The target was a bacterial acylphosphatase.

Target sequence: MAGPADARGHPGDGGHDVGDGGTRAVRLEVRGHVQGVGFRWFVREKARRWGCQGWVRNHPDGTVLIVVRGESHQVGGLLEDVRRGPPGARVDAIHEHPAHDDDFPHPFEIRKDR

Starting minibinder: STKESFKRRFKEMLELYEELKKKSTSEEAKELIKKIEKFLEIAKKLDINDEDILDMLFYKVTSTGERIKEILKKDAQ

This is the structural model for those sequences.
Amino acid sequence: MAGPADARGHPGDGGHDVGDGGTRAVRLEVRGHVQGVGFRWFVREKARRWGCQGWVRNHPDGTVLIVVRGESHQVGGLLEDVRRGPPGARVDAIHEHPAHDDDFPHPFEIRKDR
Amino acid sequence: STKESFKRRFKEMLELYEELKKKSTSEEAKELIKKIEKFLEIAKKLDINDEDILDMLFYKVTSTGERIKEILKKDAQ
């Protein structure tokens, strides 16, 4: 018996091993008071420090969309930073989705809302 | 509005900057004062009607304000 069915408990990790796997690519939808508070610049700074590839933009519905790829610990570290947010932000929720046919530029960049 | 919120945060940062100049003499404070003064000269020339510029400035202003608070707390000890 191997993989997800090996009867290993999932102690608060939602069925994924923590931070020690290969490459991770995700779309993050960040909800809260997150636009107009420097959030995109905060994310770019943190992502570049971790070495992540991808981009961030504002979404017309008031959320911030982050598309990111990196080693699992890099993406995990960025997620922790995003949950905290910059001064002036309030992060209410982060929804994680699979990254589909996204591109992951290097260095990490801010994109226009269009 | 986002511009009104930015102007409020900018004013708050300026008040902290005046406190920093008045209350702190550490080398760390002197270095930050120089960076803030350079930032202030640049910011006067930027168009805050540009949403990307405003978002960048909001980040710079709020992160600078937090840095000032850290130095003031440290130097008051």

All structures and changes in binding described here were computed predictions, not measurements.

## Design 1: Asp55→Leu

Leucine replaced Asp55 in binder helix 3, which had formed a salt bridge with target Arg40, hydrogen-bonded to the Gly38 backbone and rested against Trp41. The substitution was predicted to impair binding severely. No reliable complex emerged, perhaps because leucine could supply neither the charge nor the hydrogen bond.

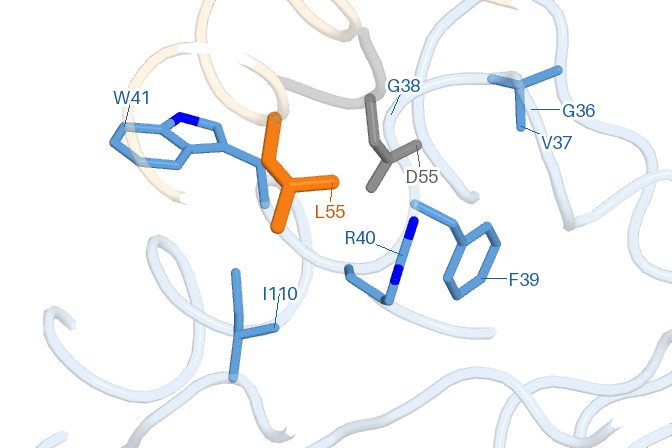
Asp55→Leu near target Gly38, Arg40 and Trp41, with the old side chain gray, the new one orange and target residues blue. Only one of the repeated predictions is pictured each time, with dashes for its possible hydrogen bonds; the description keeps to bonds found in a majority of the models.

## Design 2: Asp52→Glu, Asp55→Ser

Binder Asp55 became serine, while Asp52, which had paired with target Arg40 and Lys112, became glutamate. This design ranked lower than the start. Glu52 kept Arg40 but lost Lys112 and approached the target's negatively charged Asp113. Ser55 only hydrogen-bonded to Arg40. Poorer charge pairing at either position could have been responsible.

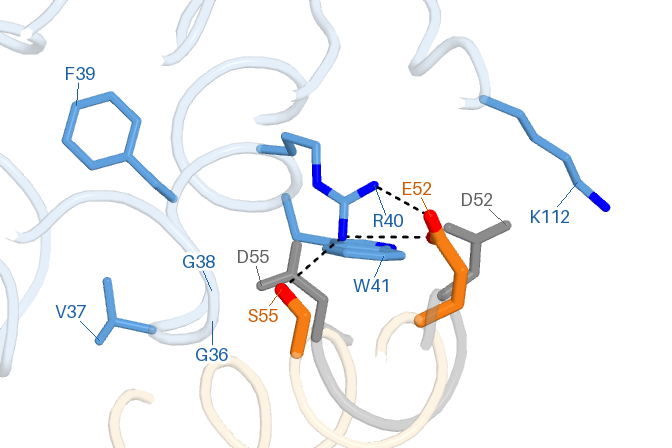
Asp52→Glu and Asp55→Ser near target Arg40 and Lys112.

## Design 3: Thr2→Ile, Asp55→Glu

Thr2 in binder helix 1, which had grazed target Gly36, became isoleucine, and Asp55 became glutamate. The modelled interface deteriorated. Ile2 settled against Gly36, while Glu55 retained the Arg40 salt bridge but lost the Gly38 backbone bond, suggesting that charge alone was insufficient.

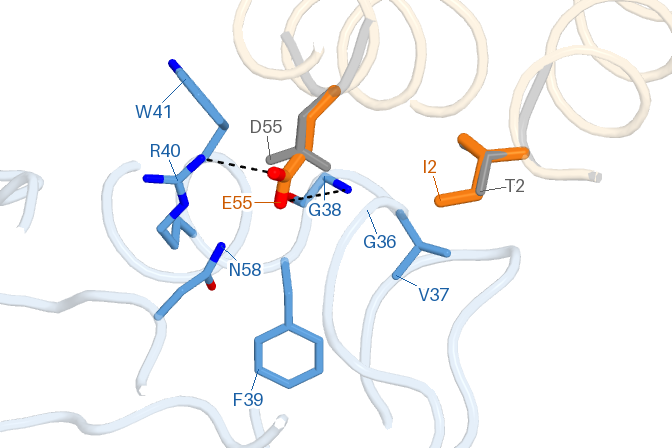
Thr2→Ile and Asp55→Glu near target Gly36 and Arg40, with the old binder overlaid on the new pose.

## Design 4: Met56→Val

Binder Met56, lying against target Trp41, was shortened to valine. Predicted binding hardly changed, and the start remained the running best. Val56 still reached Trp41, so a smaller hydrophobic group seemed adequate. Binder Asp55 traded its packing against target Gly38 and Trp41 for a hydrogen bond to the Val37 backbone.

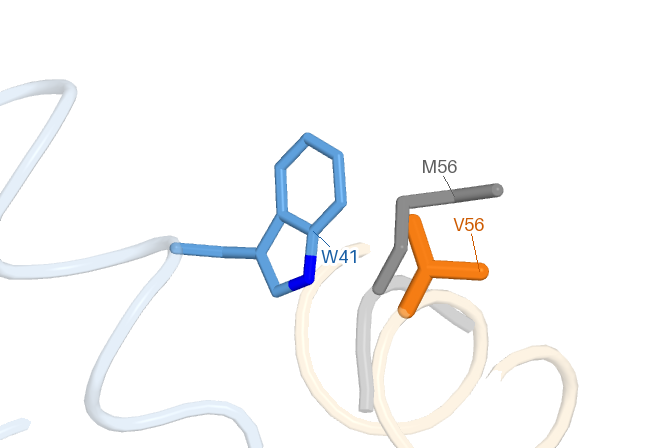
Met56→Val beside target Trp41.

## Design 5: Met56→Phe, Phe58→Tyr

Binder Met56 became phenylalanine, and Phe58, which had leaned on target Val37, became tyrosine. The pair was predicted to improve binding and entered the running best. Phe56 stayed against Trp41, while Tyr58 spanned target Val37 and Gly88. Binder Asp55 gained the Val37 backbone bond and lost its Trp41 contact. Broader aromatic coverage may have helped, but neither substitution was tested alone.

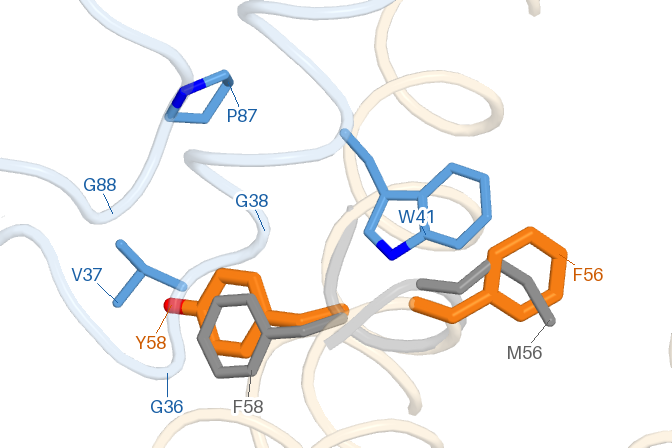
Met56→Phe and Phe58→Tyr near target Val37, Trp41 and Gly88.

## Design 6: Phe56→Leu, Tyr59→Gln

Leucine replaced binder Phe56, and glutamine replaced Tyr59, which had nestled against target Gly38, Trp41 and Phe42 and hydrogen-bonded to Glu45. The result was a far poorer predicted binder than the running best, with no dependable placement. Removing rings from an aromatic patch was a plausible cause, though each substitution's share was unclear.

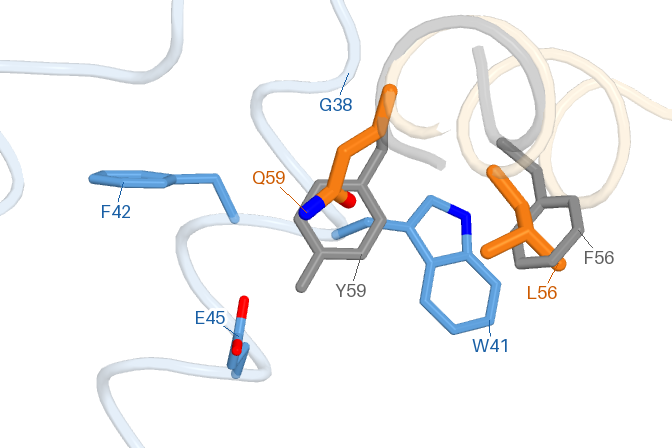
Phe56→Leu and Tyr59→Gln near target Trp41, Phe42 and Glu45.

## Design 7: Tyr58→Leu, Thr62→Tyr

Binder Tyr58, against target Val37 and Gly88, became leucine, and Thr62, against target Pro87, became tyrosine. The modelled interface deteriorated sharply. Leu58 merely brushed target Gly36, and binder Asp55 lost its Val37 bond. Tyr62 covered Pro87 and Gly88, and contacts appeared elsewhere, but these apparently could not offset the losses around Val37.

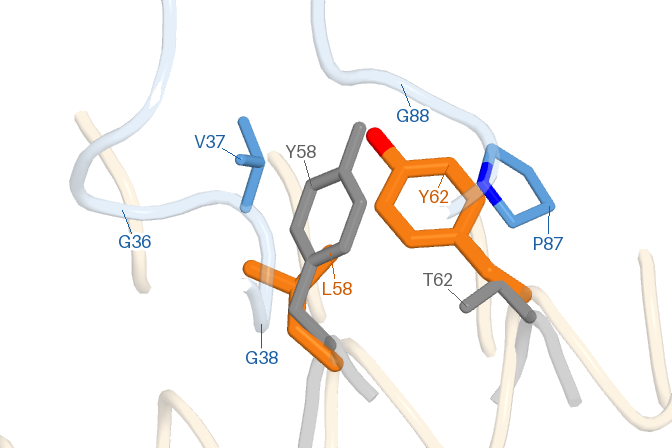
Tyr58→Leu and Thr62→Tyr near target Val37, Pro87 and Gly88.

## Design 8: Arg9→Pro, Phe56→Trp, Thr62→Ser

Binder Arg9, skimming target Pro87 and Gly88, became proline. Phe56 and Thr62, against target Trp41 and Pro87 respectively, became tryptophan and serine. Together they were predicted to diminish binding greatly. Pro9 made no lasting contact, Trp56 kept Trp41, and Ser62 scarcely reached Pro87. Proline may have disturbed helix 1, although the other substitutions could also have contributed.

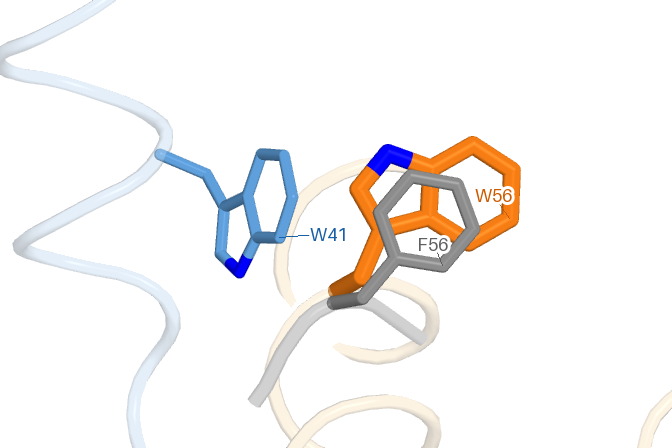
Phe56→Trp beside target Trp41.

## Design 9: Asp55→Gly, Tyr59→His

Glycine replaced binder Asp55, the partner of target Arg40 and the nearby backbone, while histidine replaced Tyr59 against target Trp41 and Phe42. This design ranked far lower. Its position on the target was uncertain, possibly because a polar anchor and aromatic packing were compromised together.

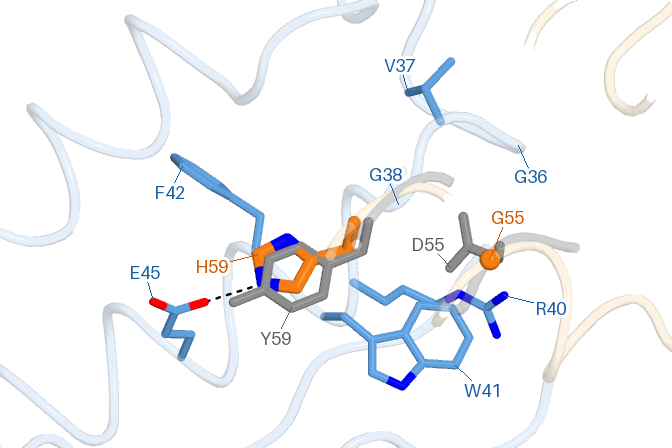
Asp55→Gly and Tyr59→His near target Arg40, Trp41 and Phe42.

## Design 10: Asp55→Gln, Phe56→Ile

Binder Asp55, paired with target Arg40, became glutamine, and Phe56, against target Trp41, became isoleucine. Binding was predicted to be badly impaired, and no convincing arrangement was found. Neutral glutamine could not form the salt bridge, a likely cost, but isoleucine's effect could not be separated.

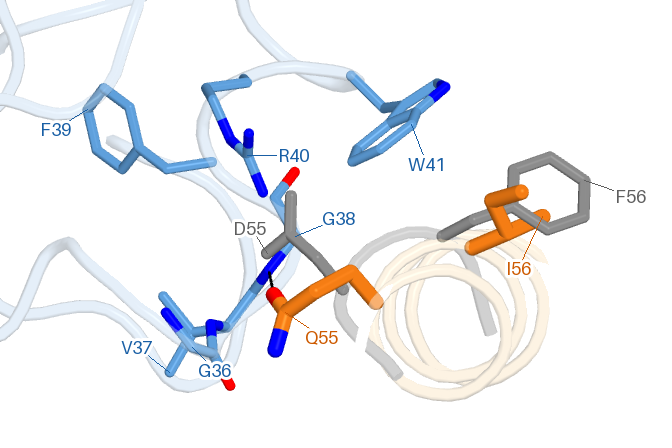
Asp55→Gln and Phe56→Ile near target Arg40 and Trp41.

## Design 11: Arg9→Tyr

Tyrosine replaced binder Arg9, which had made only glancing contact with target Pro87 and Gly88. The substitution was predicted to boost binding and was carried forward. Tyr9 lay against both residues and hydrogen-bonded to the Gly88 backbone. Its chemistry probably suited this loop, with a flat ring for proline and a hydroxyl for the accessible backbone at glycine.

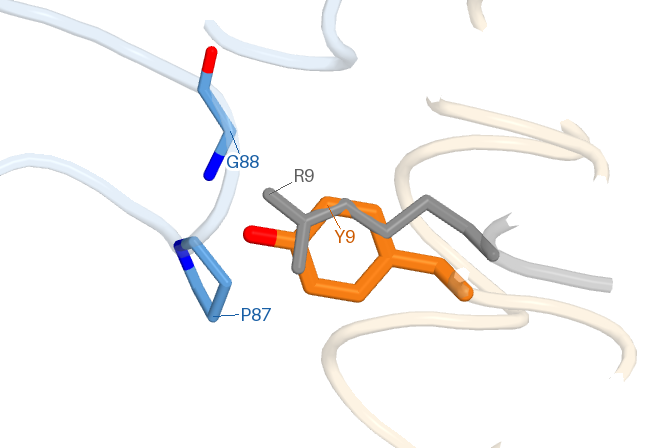
Arg9→Tyr beside target Pro87 and Gly88.

## Design 12: Phe10→Leu, Leu54→Phe, Phe56→Met

Binder Phe10 and Leu54, neither in sustained contact with the target, exchanged residue types, while Phe56, against target Trp41, reverted to methionine. The modelled interface improved, making this the running best. Leu10 stayed clear of the target, Phe54 grazed target Gly36, and Met56 kept Trp41. Binder Tyr59 lost its bond to target Glu45. These contacts did not explain the gain, which might have come from repacking within the binder.

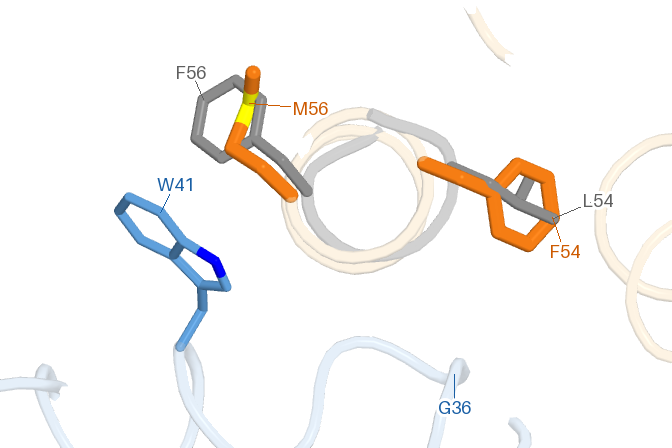
Leu54→Phe and Phe56→Met near target Gly36 and Trp41.

## Design 13: Asp55→Gly

Binder Asp55, still bonded to target Arg40 and the Val37 and Gly38 backbone, became glycine on its own. This was a poorer predicted binder. Gly55 only skimmed Gly38 and Trp41, so the missing salt bridge and hydrogen bonds probably accounted for the decline.

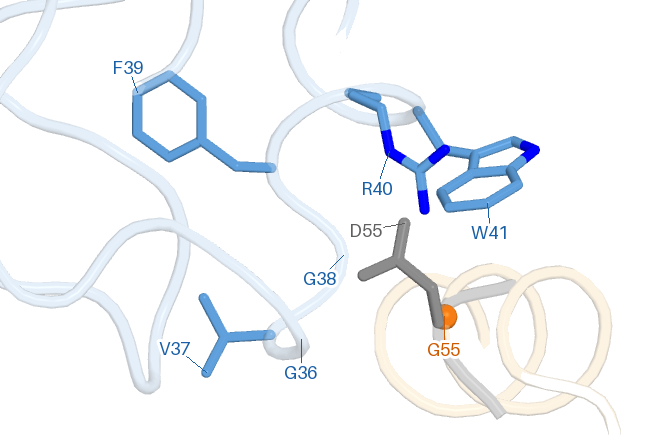
Asp55→Gly near target Gly38, Arg40 and Trp41.

## Design 14: Asp55→Glu

The same aspartate, with those same partners, was lengthened to glutamate. The substitution was predicted to diminish binding. Yet Glu55 kept the salt bridge and hydrogen-bonded to the backbone of target Gly36, Gly38 and Phe39. The contacts offered no clear explanation; the longer, more flexible side chain may have been costlier to hold in place.

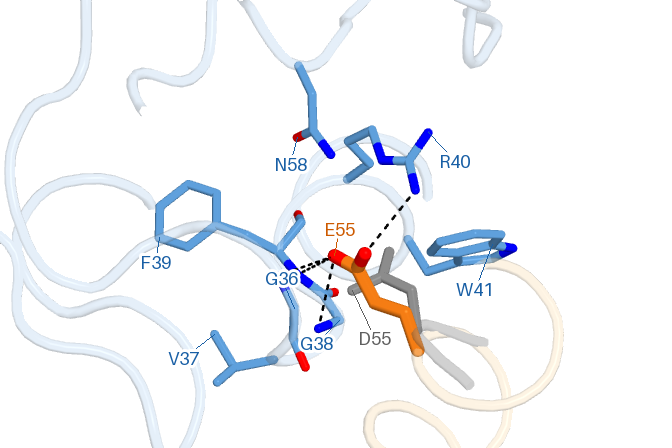
Asp55→Glu near target Gly36, Gly38, Phe39 and Arg40.

## Design 15: Thr2→Lys

Lysine replaced binder Thr2, which had lightly touched target His33, Gly36 and Val37. The design ranked about level with the running best and was not retained. Lys2 lay along target His33, Gln35 and Gly36, suggesting that closer contact at this edge added little.

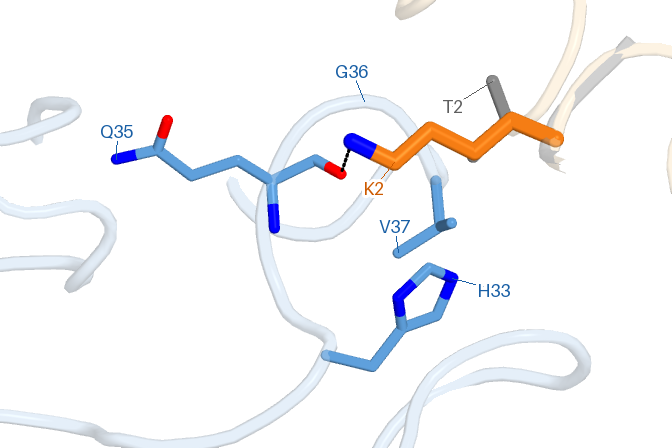
Thr2→Lys near target His33, Gln35 and Gly36.

## Design 16: Tyr59→Phe

Binder Tyr59, against target Gly38, Trp41 and Phe42, lost its hydroxyl to become phenylalanine. Predicted binding held steady, and tyrosine stayed. Phe59 preserved those contacts and also met target Glu45, implying that the ring mattered more than the hydroxyl.

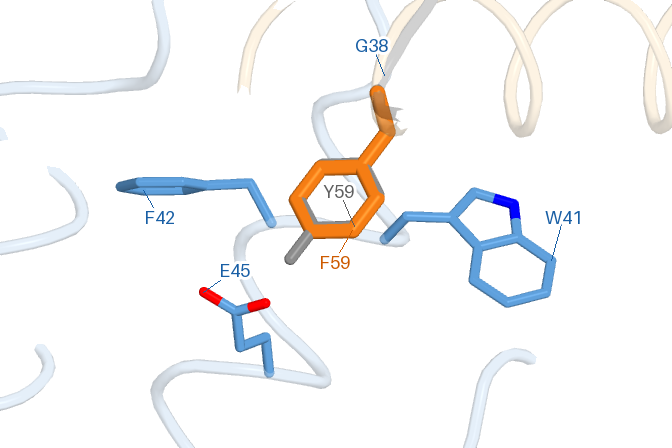
Tyr59→Phe near target Gly38, Trp41, Phe42 and Glu45.

## The final design and the target's preferences

Design 12 was the best overall, a far better predicted binder than the start. It carried Arg9→Tyr, Phe10→Leu, Leu54→Phe and Phe58→Tyr.

Final sequence: STKESFKRYLKEMLELYEELKKKSTSEEAKELIKKIEKFLEIAKKLDINDEDIFDMLYYKVTSTGERIKEILKKDAQ

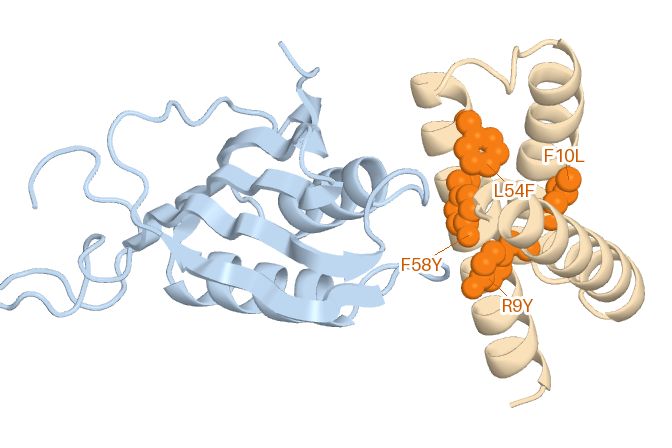
The final complex, with the target pale blue, the binder pale orange and side chains that differ from the start as orange spheres.

The predictions favored an acidic anchor with aromatic rings nearby. Binder Asp55 engaged target Arg40 and the Val37 and Gly38 backbone, supported by Asp52 pairing with target Arg40 and Lys112. Either tyrosine or phenylalanine suited binder position 59, against target Trp41 and Phe42. Tyrosine was favored at position 9, on the target's Pro87–Gly88 loop, and, less certainly, at 58, spanning target Val37 and Gly88. Binder position 56 accepted several hydrophobic side chains against Trp41, while Thr62 and Glu66 bordered target Pro87.

The predictions argued most consistently against replacing binder Asp55, even with glutamate. They also disfavored designs with leucine at 58, glutamine or histidine at 59, proline at 9 or a change at 62, although these were only tried alongside other substitutions.